Designing a minibinder against a Sedimenticola DUF4124 domain-containing protein

The site on this DUF4124 domain-containing protein from Sedimenticola poses a mixed chemical problem. Across its helices, strands and loops, nonpolar side chains lie among basic and polar ones, and a binder must bury the former without leaving the latter short of water or partners. Nothing here is measured: all structures and outcomes are computed predictions.

Target sequence: MLRKVICLLLSLGGVWWGLADGAVYRWVDENGRTQFGDRPPAGRSAEELQIKSRPTPGSDGTDAPANAEQRRELQQRMLDAYRDEREAKQQAREKKAAQEAKRKRACTQAKDQLRSFEAAGALYKLQPDGSRRYLSDQEYQAVLRKTRERVKQYCRSGG

Starting minibinder, 63 residues: MEELKKRAKEFIKEKDFDGLEELLKENLGDNFDYVFLDVDGKPKSGVIYEKDDNIQIFFIDLD

A model of the two together, with the target as the first chain:
Amino acid sequence: MLRKVICLLLSLGGVWWGLADGAVYRWVDENGRTQFGDRPPAGRSAEELQIKSRPTPGSDGTDAPANAEQRRELQQRMLDAYRDEREAKQQAREKKAAQEAKRKRACTQAKDQLRSFEAAGALYKLQPDGSRRYLSDQEYQAVLRKTRERVKQYCRSGG
Amino acid sequence: MEELKKRAKEFIKEKDFDGLEELLKENLGDNFDYVFLDVDGKPKSGVIYEKDDNIQIFFIDLD
């Protein structure tokens, strides 16, 4: 029982929102070197990188393999973040729809249960010897109260 | 729940109400109650139980 709850805590441990920003900026530092980062220094002009097909021109036209791999990694991270966000939104919509369907079924059942108890000629319990013990007025009203509480619980759109 | 209803119906038909009580206790815990009723000539058993502060009710159609 307790071990299943631990899985929910692990899913909350990521800093997905800060890492999912995805923007990469390019600027030239004071030494004339091209720099990349999540946030450019204040007071410098910076170009936000287009991840599509436009490469940022290098000064020599051919960059080292490490620079190309860094750009590929950043592109992959952005694509993964978009996919993860889309999947999370889809799962949230499916969960919300399933919960609403369950509540509507419970509402219909609660109304039918209330109708059955109200329409019954008598409510009784069977004793071990097969005889009937009919419910007192207080017991009958308790059953109705519990059933009316279910109707209130599932059939009100108090959200 | 469908299997629980089937088993409970068998106990009721056999008039084994001690067996019914044990079945319901094993599946629903100690916080349950049940009543019998007739609605328009159709006998039913209503099982009321509480789980996690929620009241649950289901019927067993005896006909």

Initially, the binder's first strand provides most of the interface. Binder D33 forms a salt bridge with target K125, V35 lies against F117 and L135, and L37 meets S116, F117, A120 and L123. Binder F36 pairs its backbone with target Y124 and packs against Y124 and L126, while F17, in the binder's second helix, also touches L126. Each step edits the best design so far, called the parent sequence. All edits are to the binder, and the contact partners named belong to the target.

1. The D33E, D38E, F59Y variant is predicted to associate far less readily than the parent sequence. D33 had paired with K125, D38 grazed R132 and the region around A120, and F59, in strand 3, grazed S116. The variant has no reliable placement, so contacts cannot explain why such conservative edits fare poorly.

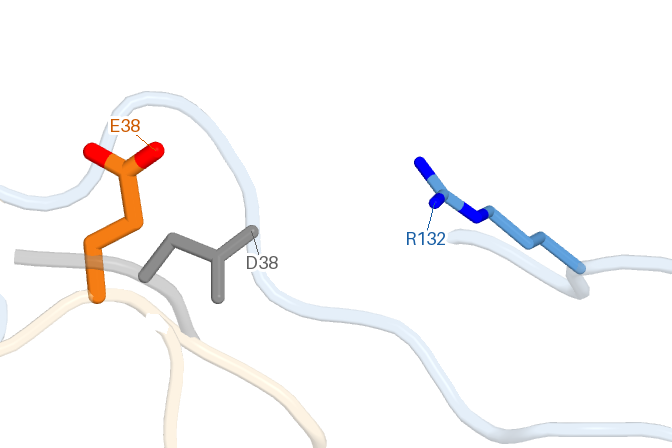
D38E beside target R132, with the old side chain gray, the new one orange and target residues blue. The close-ups each come from a single predicted structure, whose polar contacts are dashed; the text goes by what most predictions agree on, which may be fewer bonds.

2. With F36Q, N54G and I57F applied, predicted binding is greatly reduced, and no dependable complex emerges. Neither N54 nor I57, both in strand 3, had a steady partner. Replacing the F36 ring with a polar amide beside Y124 and L126 is a plausible cause, although the other edits could disturb the fold.

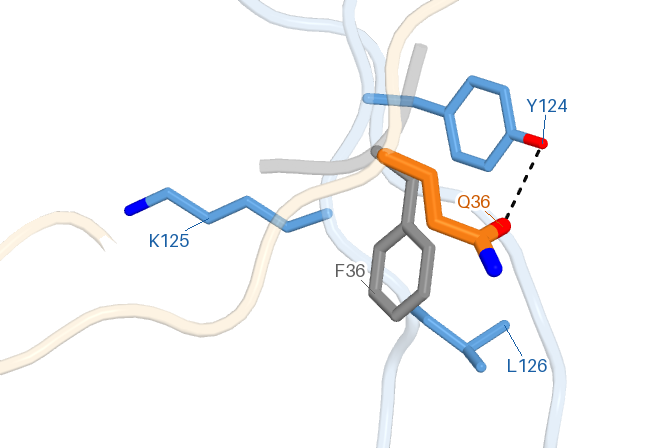
F36Q with target Y124, K125 and L126.

3. Versus the parent sequence, the I12L, D33P, V39I variant is predicted to be much the weaker binder. Its position on the target is uncertain. I12, in helix 1, had no steady contact, and V39, in strand 1, only brushed A120. Proline at 33 removes the charge facing K125 and constrains the backbone, either of which might contribute.

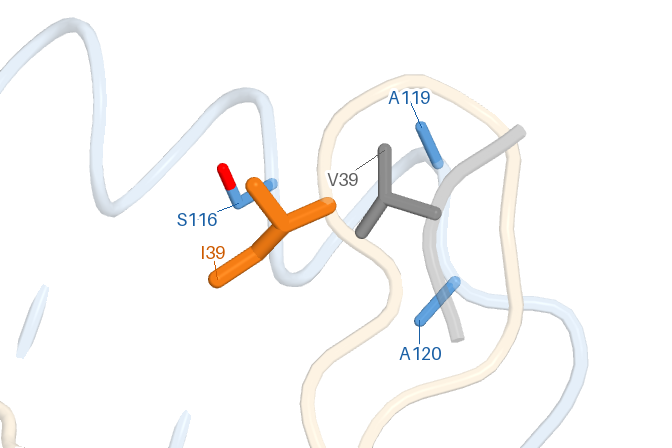
V39I, overlaid on the earlier pose, with target S116, A119 and A120.

4. Variant I55L, F58V behaves in the model as roughly equivalent to the parent sequence. Within strand 3, L55 rests against R150, which I55 barely reached, while position 58 has no steady partner before or after. The added contact brings no evident gain, and the parent is kept.

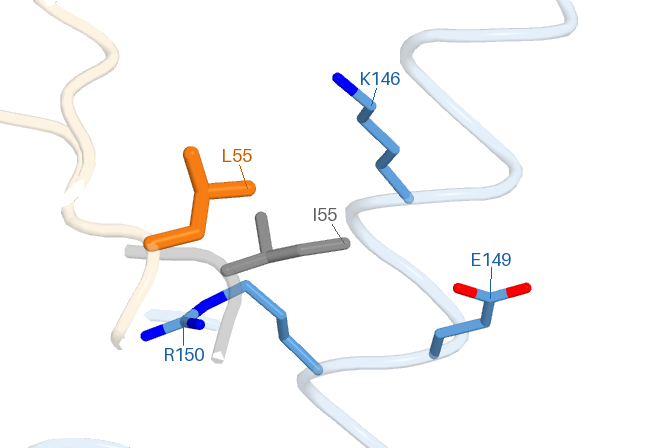
I55L with target K146, E149 and R150.

5. The binder bearing F58L and F59R is predicted to outperform the parent sequence. Position 58 still lacks a steady partner, and R59 skims S116 just as F59 did, so these contacts do not explain the gain. Both edits are carried forward.

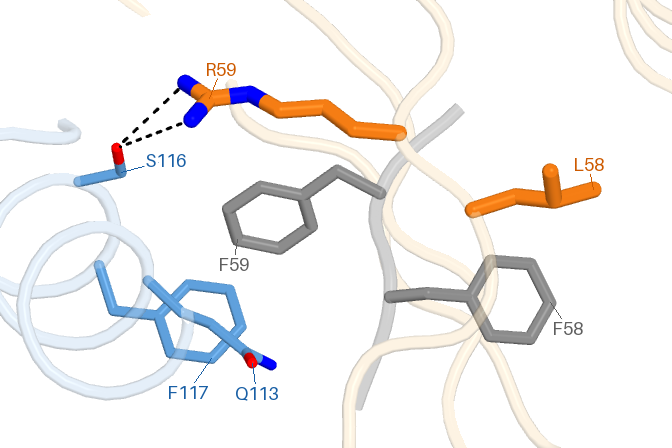
F59R and F58L with target Q113, S116 and F117.

6. The V39L, N54L, R59F variant is predicted to associate far more readily than the parent sequence. The binder shifts: L39 packs against S116, whereas V39 only grazed A120 and G121, and the restored F59 covers Q113, S116 and F117. L54 rests on Q153, giving up the hydrogen bond of N54 to the V143 backbone and its contact with K146. Elsewhere, Y34 gains a backbone hydrogen bond to K125, V35 reaches L123 and I48 reaches V143, while L37 leaves S116 and D38 loses its backbone pairing with G121 and A122. Broader nonpolar coverage of the target's helices may explain the gain, though no edit is isolated. This variant becomes the parent.

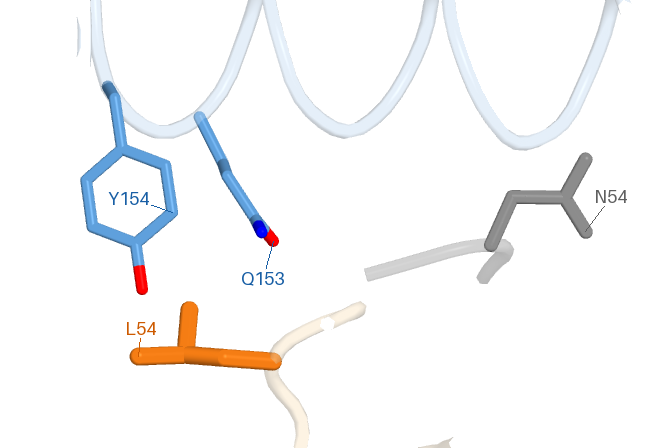
N54L with target Q153 and Y154, the old binder overlaid on the new pose.

7. With D38I, L54F and I57V applied, predicted binding is about maintained. I38 gives up the salt bridge that D38 now makes with R132, and F54 moves from Q153 to K102, R103, A106 and Y154. I57 had packed against Q113, F117, T147 and R150, with a backbone hydrogen bond to Q113; the shorter valine keeps only the Q113 packing. The pose shifts, and gains such as L39 on A120 may offset losses such as L37 on F117. The parent is retained.

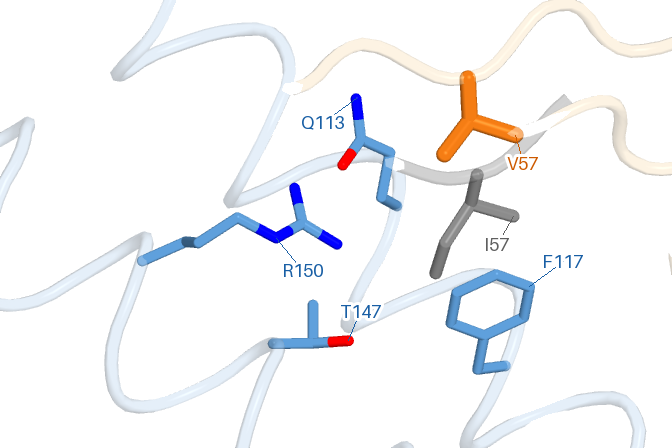
I57V with target Q113, F117, T147 and R150.

8. Versus the parent sequence, the D38I, Q56S variant is probably an equally good binder in the model. I38 exchanges the R132 salt bridge for packing on Y124. In strand 3, serine loses the hydrogen bonds of Q56 to R150 and Y154, barely reaching R150. These polar links seem dispensable here, perhaps because L39 gains A120 and D53 gains a backbone hydrogen bond to Q153. Neither edit is kept.

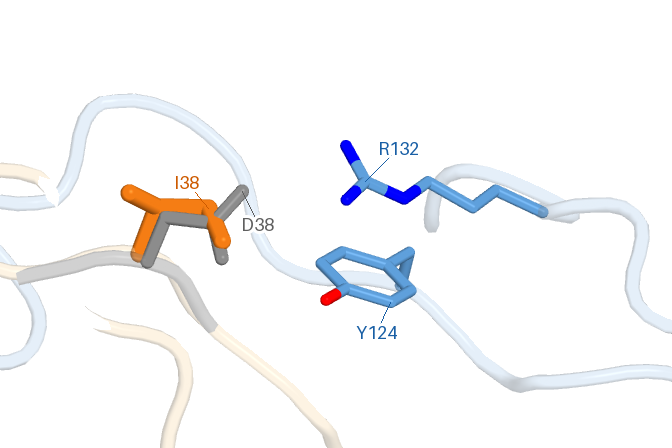
D38I with target Y124 and R132.

9. Variant F17L, F36V behaves in the model as a severely compromised binder, with no well-defined pose. F17 had covered L126 and P128, and F36 lay along Y124, K125 and L126. Both replacements remain hydrophobic, suggesting that ring size or shape matters at one or both positions.

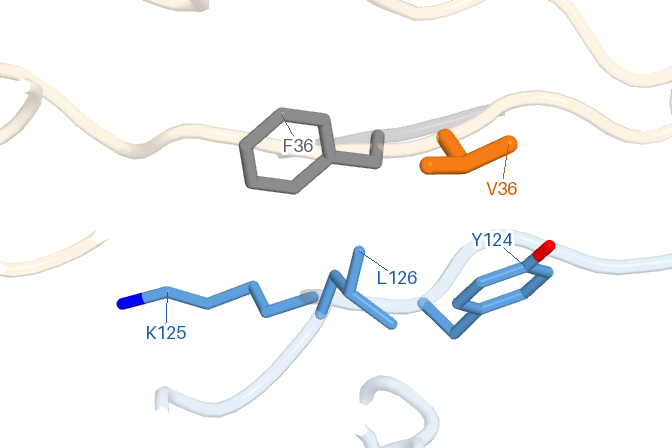
F36V with target Y124, K125 and L126.

10. The binder bearing V35N, I55E and F59M is predicted to underperform the parent sequence by a wide margin, and cannot be placed reliably. Asparagine introduces an amide where V35 met nonpolar F117, L123 and L135. Glutamate brings a charge near E149, where I55 packed along K146, E149 and R150, and methionine removes the ring beside F117. Any of these could contribute.

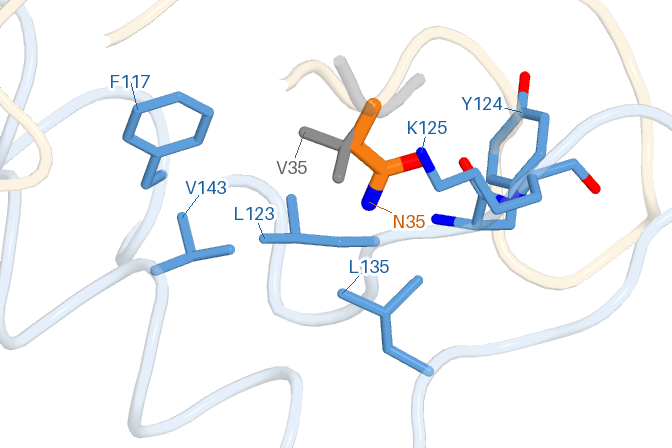
V35N, overlaid on the earlier pose, with target F117, L123, Y124, K125, L135 and V143.

11. The F36M, L54M, Q56W variant is predicted to associate far less readily than the parent sequence. No trustworthy pose results. Flexible methionines replace the F36 ring along Y124 to L126 and the leucine on Q153, while bulky tryptophan replaces the glutamine bonded to R150 and Y154. Serine was tolerated at 56, so crowding or the lost ring seems likelier than the lost hydrogen bonds.

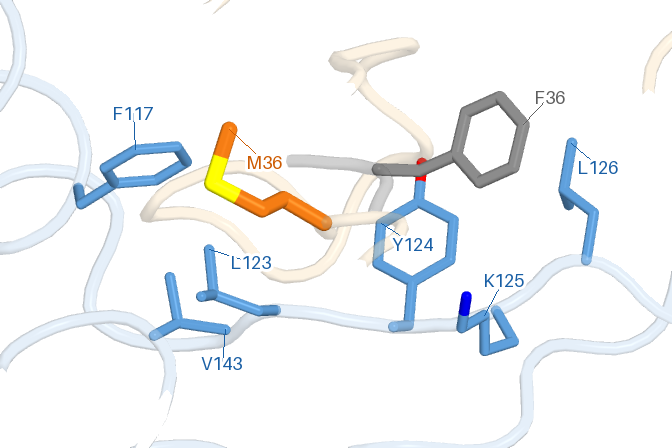
F36M, overlaid on the earlier pose, with target F117, L123 through L126 and V143.

12. With F17Y and I55Q applied, predicted binding is reduced. Y17 keeps L126 but loses P128. Q55 only skims Q109 and R150, forfeiting the packing of I55 and its backbone hydrogen bonds to R150 and Q153. The binder shifts, restoring the D38 pairing with G121 and A122 but losing the Y34, L39 and I48 contacts gained in step 6. Glutamine may suit the hydrocarbon stems of K146 and R150 less well than isoleucine does.

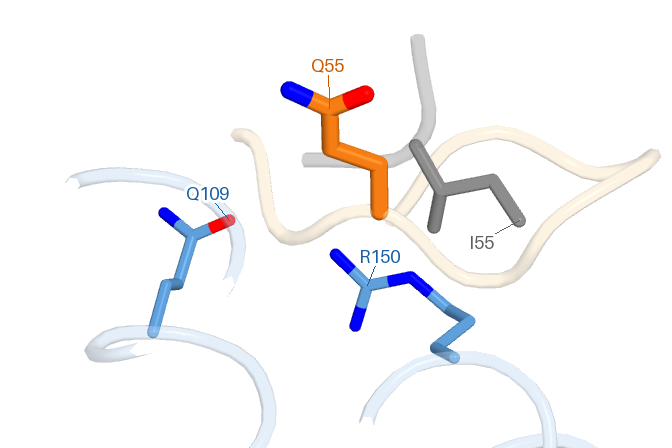
I55Q with target Q109 and R150, the old binder overlaid on the new pose.

13. Versus the parent sequence, the D33P, Q56D variant is expected to be much the weaker binder, and its placement is unresolved. Proline again removes the partner of K125, while aspartate shortens and charges the side chain that reached R150 and Y154. The parallel with step 3 casts suspicion on D33P without isolating it.

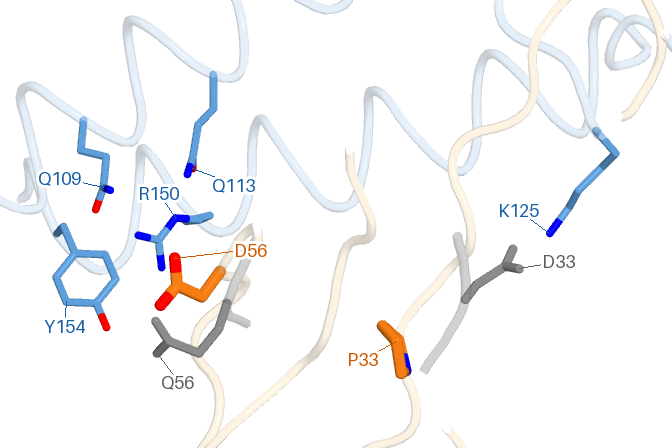
Q56D and D33P, overlaid on the earlier pose, with target Q109, Q113, K125, R150 and Y154.

14. Variant I48N, D53E behaves in the model as a badly compromised binder, lacking a credible pose. I48, in strand 2, had packed against V143 and K146, whereas the loop residue D53 only brushed Q153. Putting an amide against that largely nonpolar surface is the more likely liability.

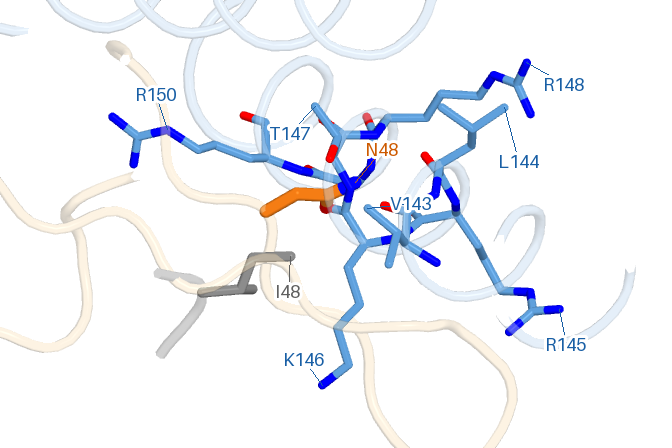
I48N, overlaid on the earlier pose, with target V143 through R150.

15. The binder bearing D38S and I55A is predicted to underperform the parent sequence. S38 trades the R132 salt bridge for backbone pairing with G121 and A122 and packing on Y124. A55 hardly reaches R150, while I48 loses K146 and Q56 loses its bond to R150. Since steps 7 and 8 tolerated removal of the salt bridge, the smaller side chain at 55 is the likelier cause.

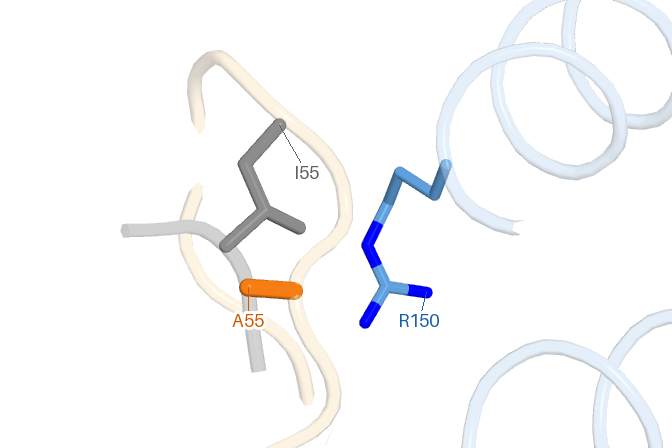
I55A with target R150, the old binder overlaid on the new pose.

16. The S45A, G46A variant is predicted to associate more readily than the parent sequence. In strand 2, A46 packs against F117, which glycine barely approached, while position 45 remains without a steady partner. D38 gains packing and a hydrogen bond with Y124, and L39 gains A120, although V35 loses L123 and I48 loses K146. The new methyl group may fill space beside F117, but S45A could also contribute. Both edits are kept.

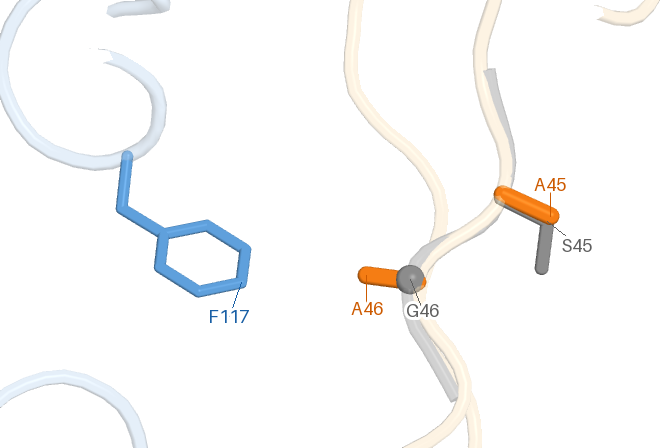
G46A and S45A with target F117.

The step 16 design is the best overall, with a confidently modelled interface and far better predicted binding than the start. It carries V39L, S45A, G46A, N54L and F58L, with position 59 returned to phenylalanine.

Final sequence: MEELKKRAKEFIKEKDFDGLEELLKENLGDNFDYVFLDLDGKPKAAVIYEKDDLIQILFIDLD

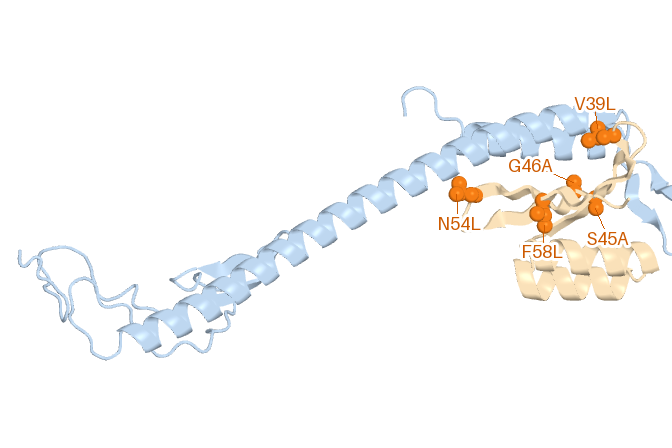
The final complex, with the target pale blue, the binder pale orange and side chains differing from the start as orange spheres.

The predictions favor a binder that pairs a strand with target Y124 and K125 while covering the neighbouring helices with nonpolar side chains. On the strand side, they favor phenylalanines at binder positions 17 and 36 beside target L126, aspartate at 33 facing K125, and valine at 35 on L135. Target F117 is enclosed by binder L37, A46, I57 and F59, with L39 nearby on S116, A119 and A120. Binder I48 covers target V143, L54 meets Q153 and Y154, and position 55 seems to need a sizeable aliphatic side chain along K146, E149 and R150. The side-chain polar links at 38 and 56 appear more negotiable. With the caveat that edits were always combined, the predictions argue against proline at 33, loss of the ring at 36, polar residues at 35, 48 or 55, and alanine at 55.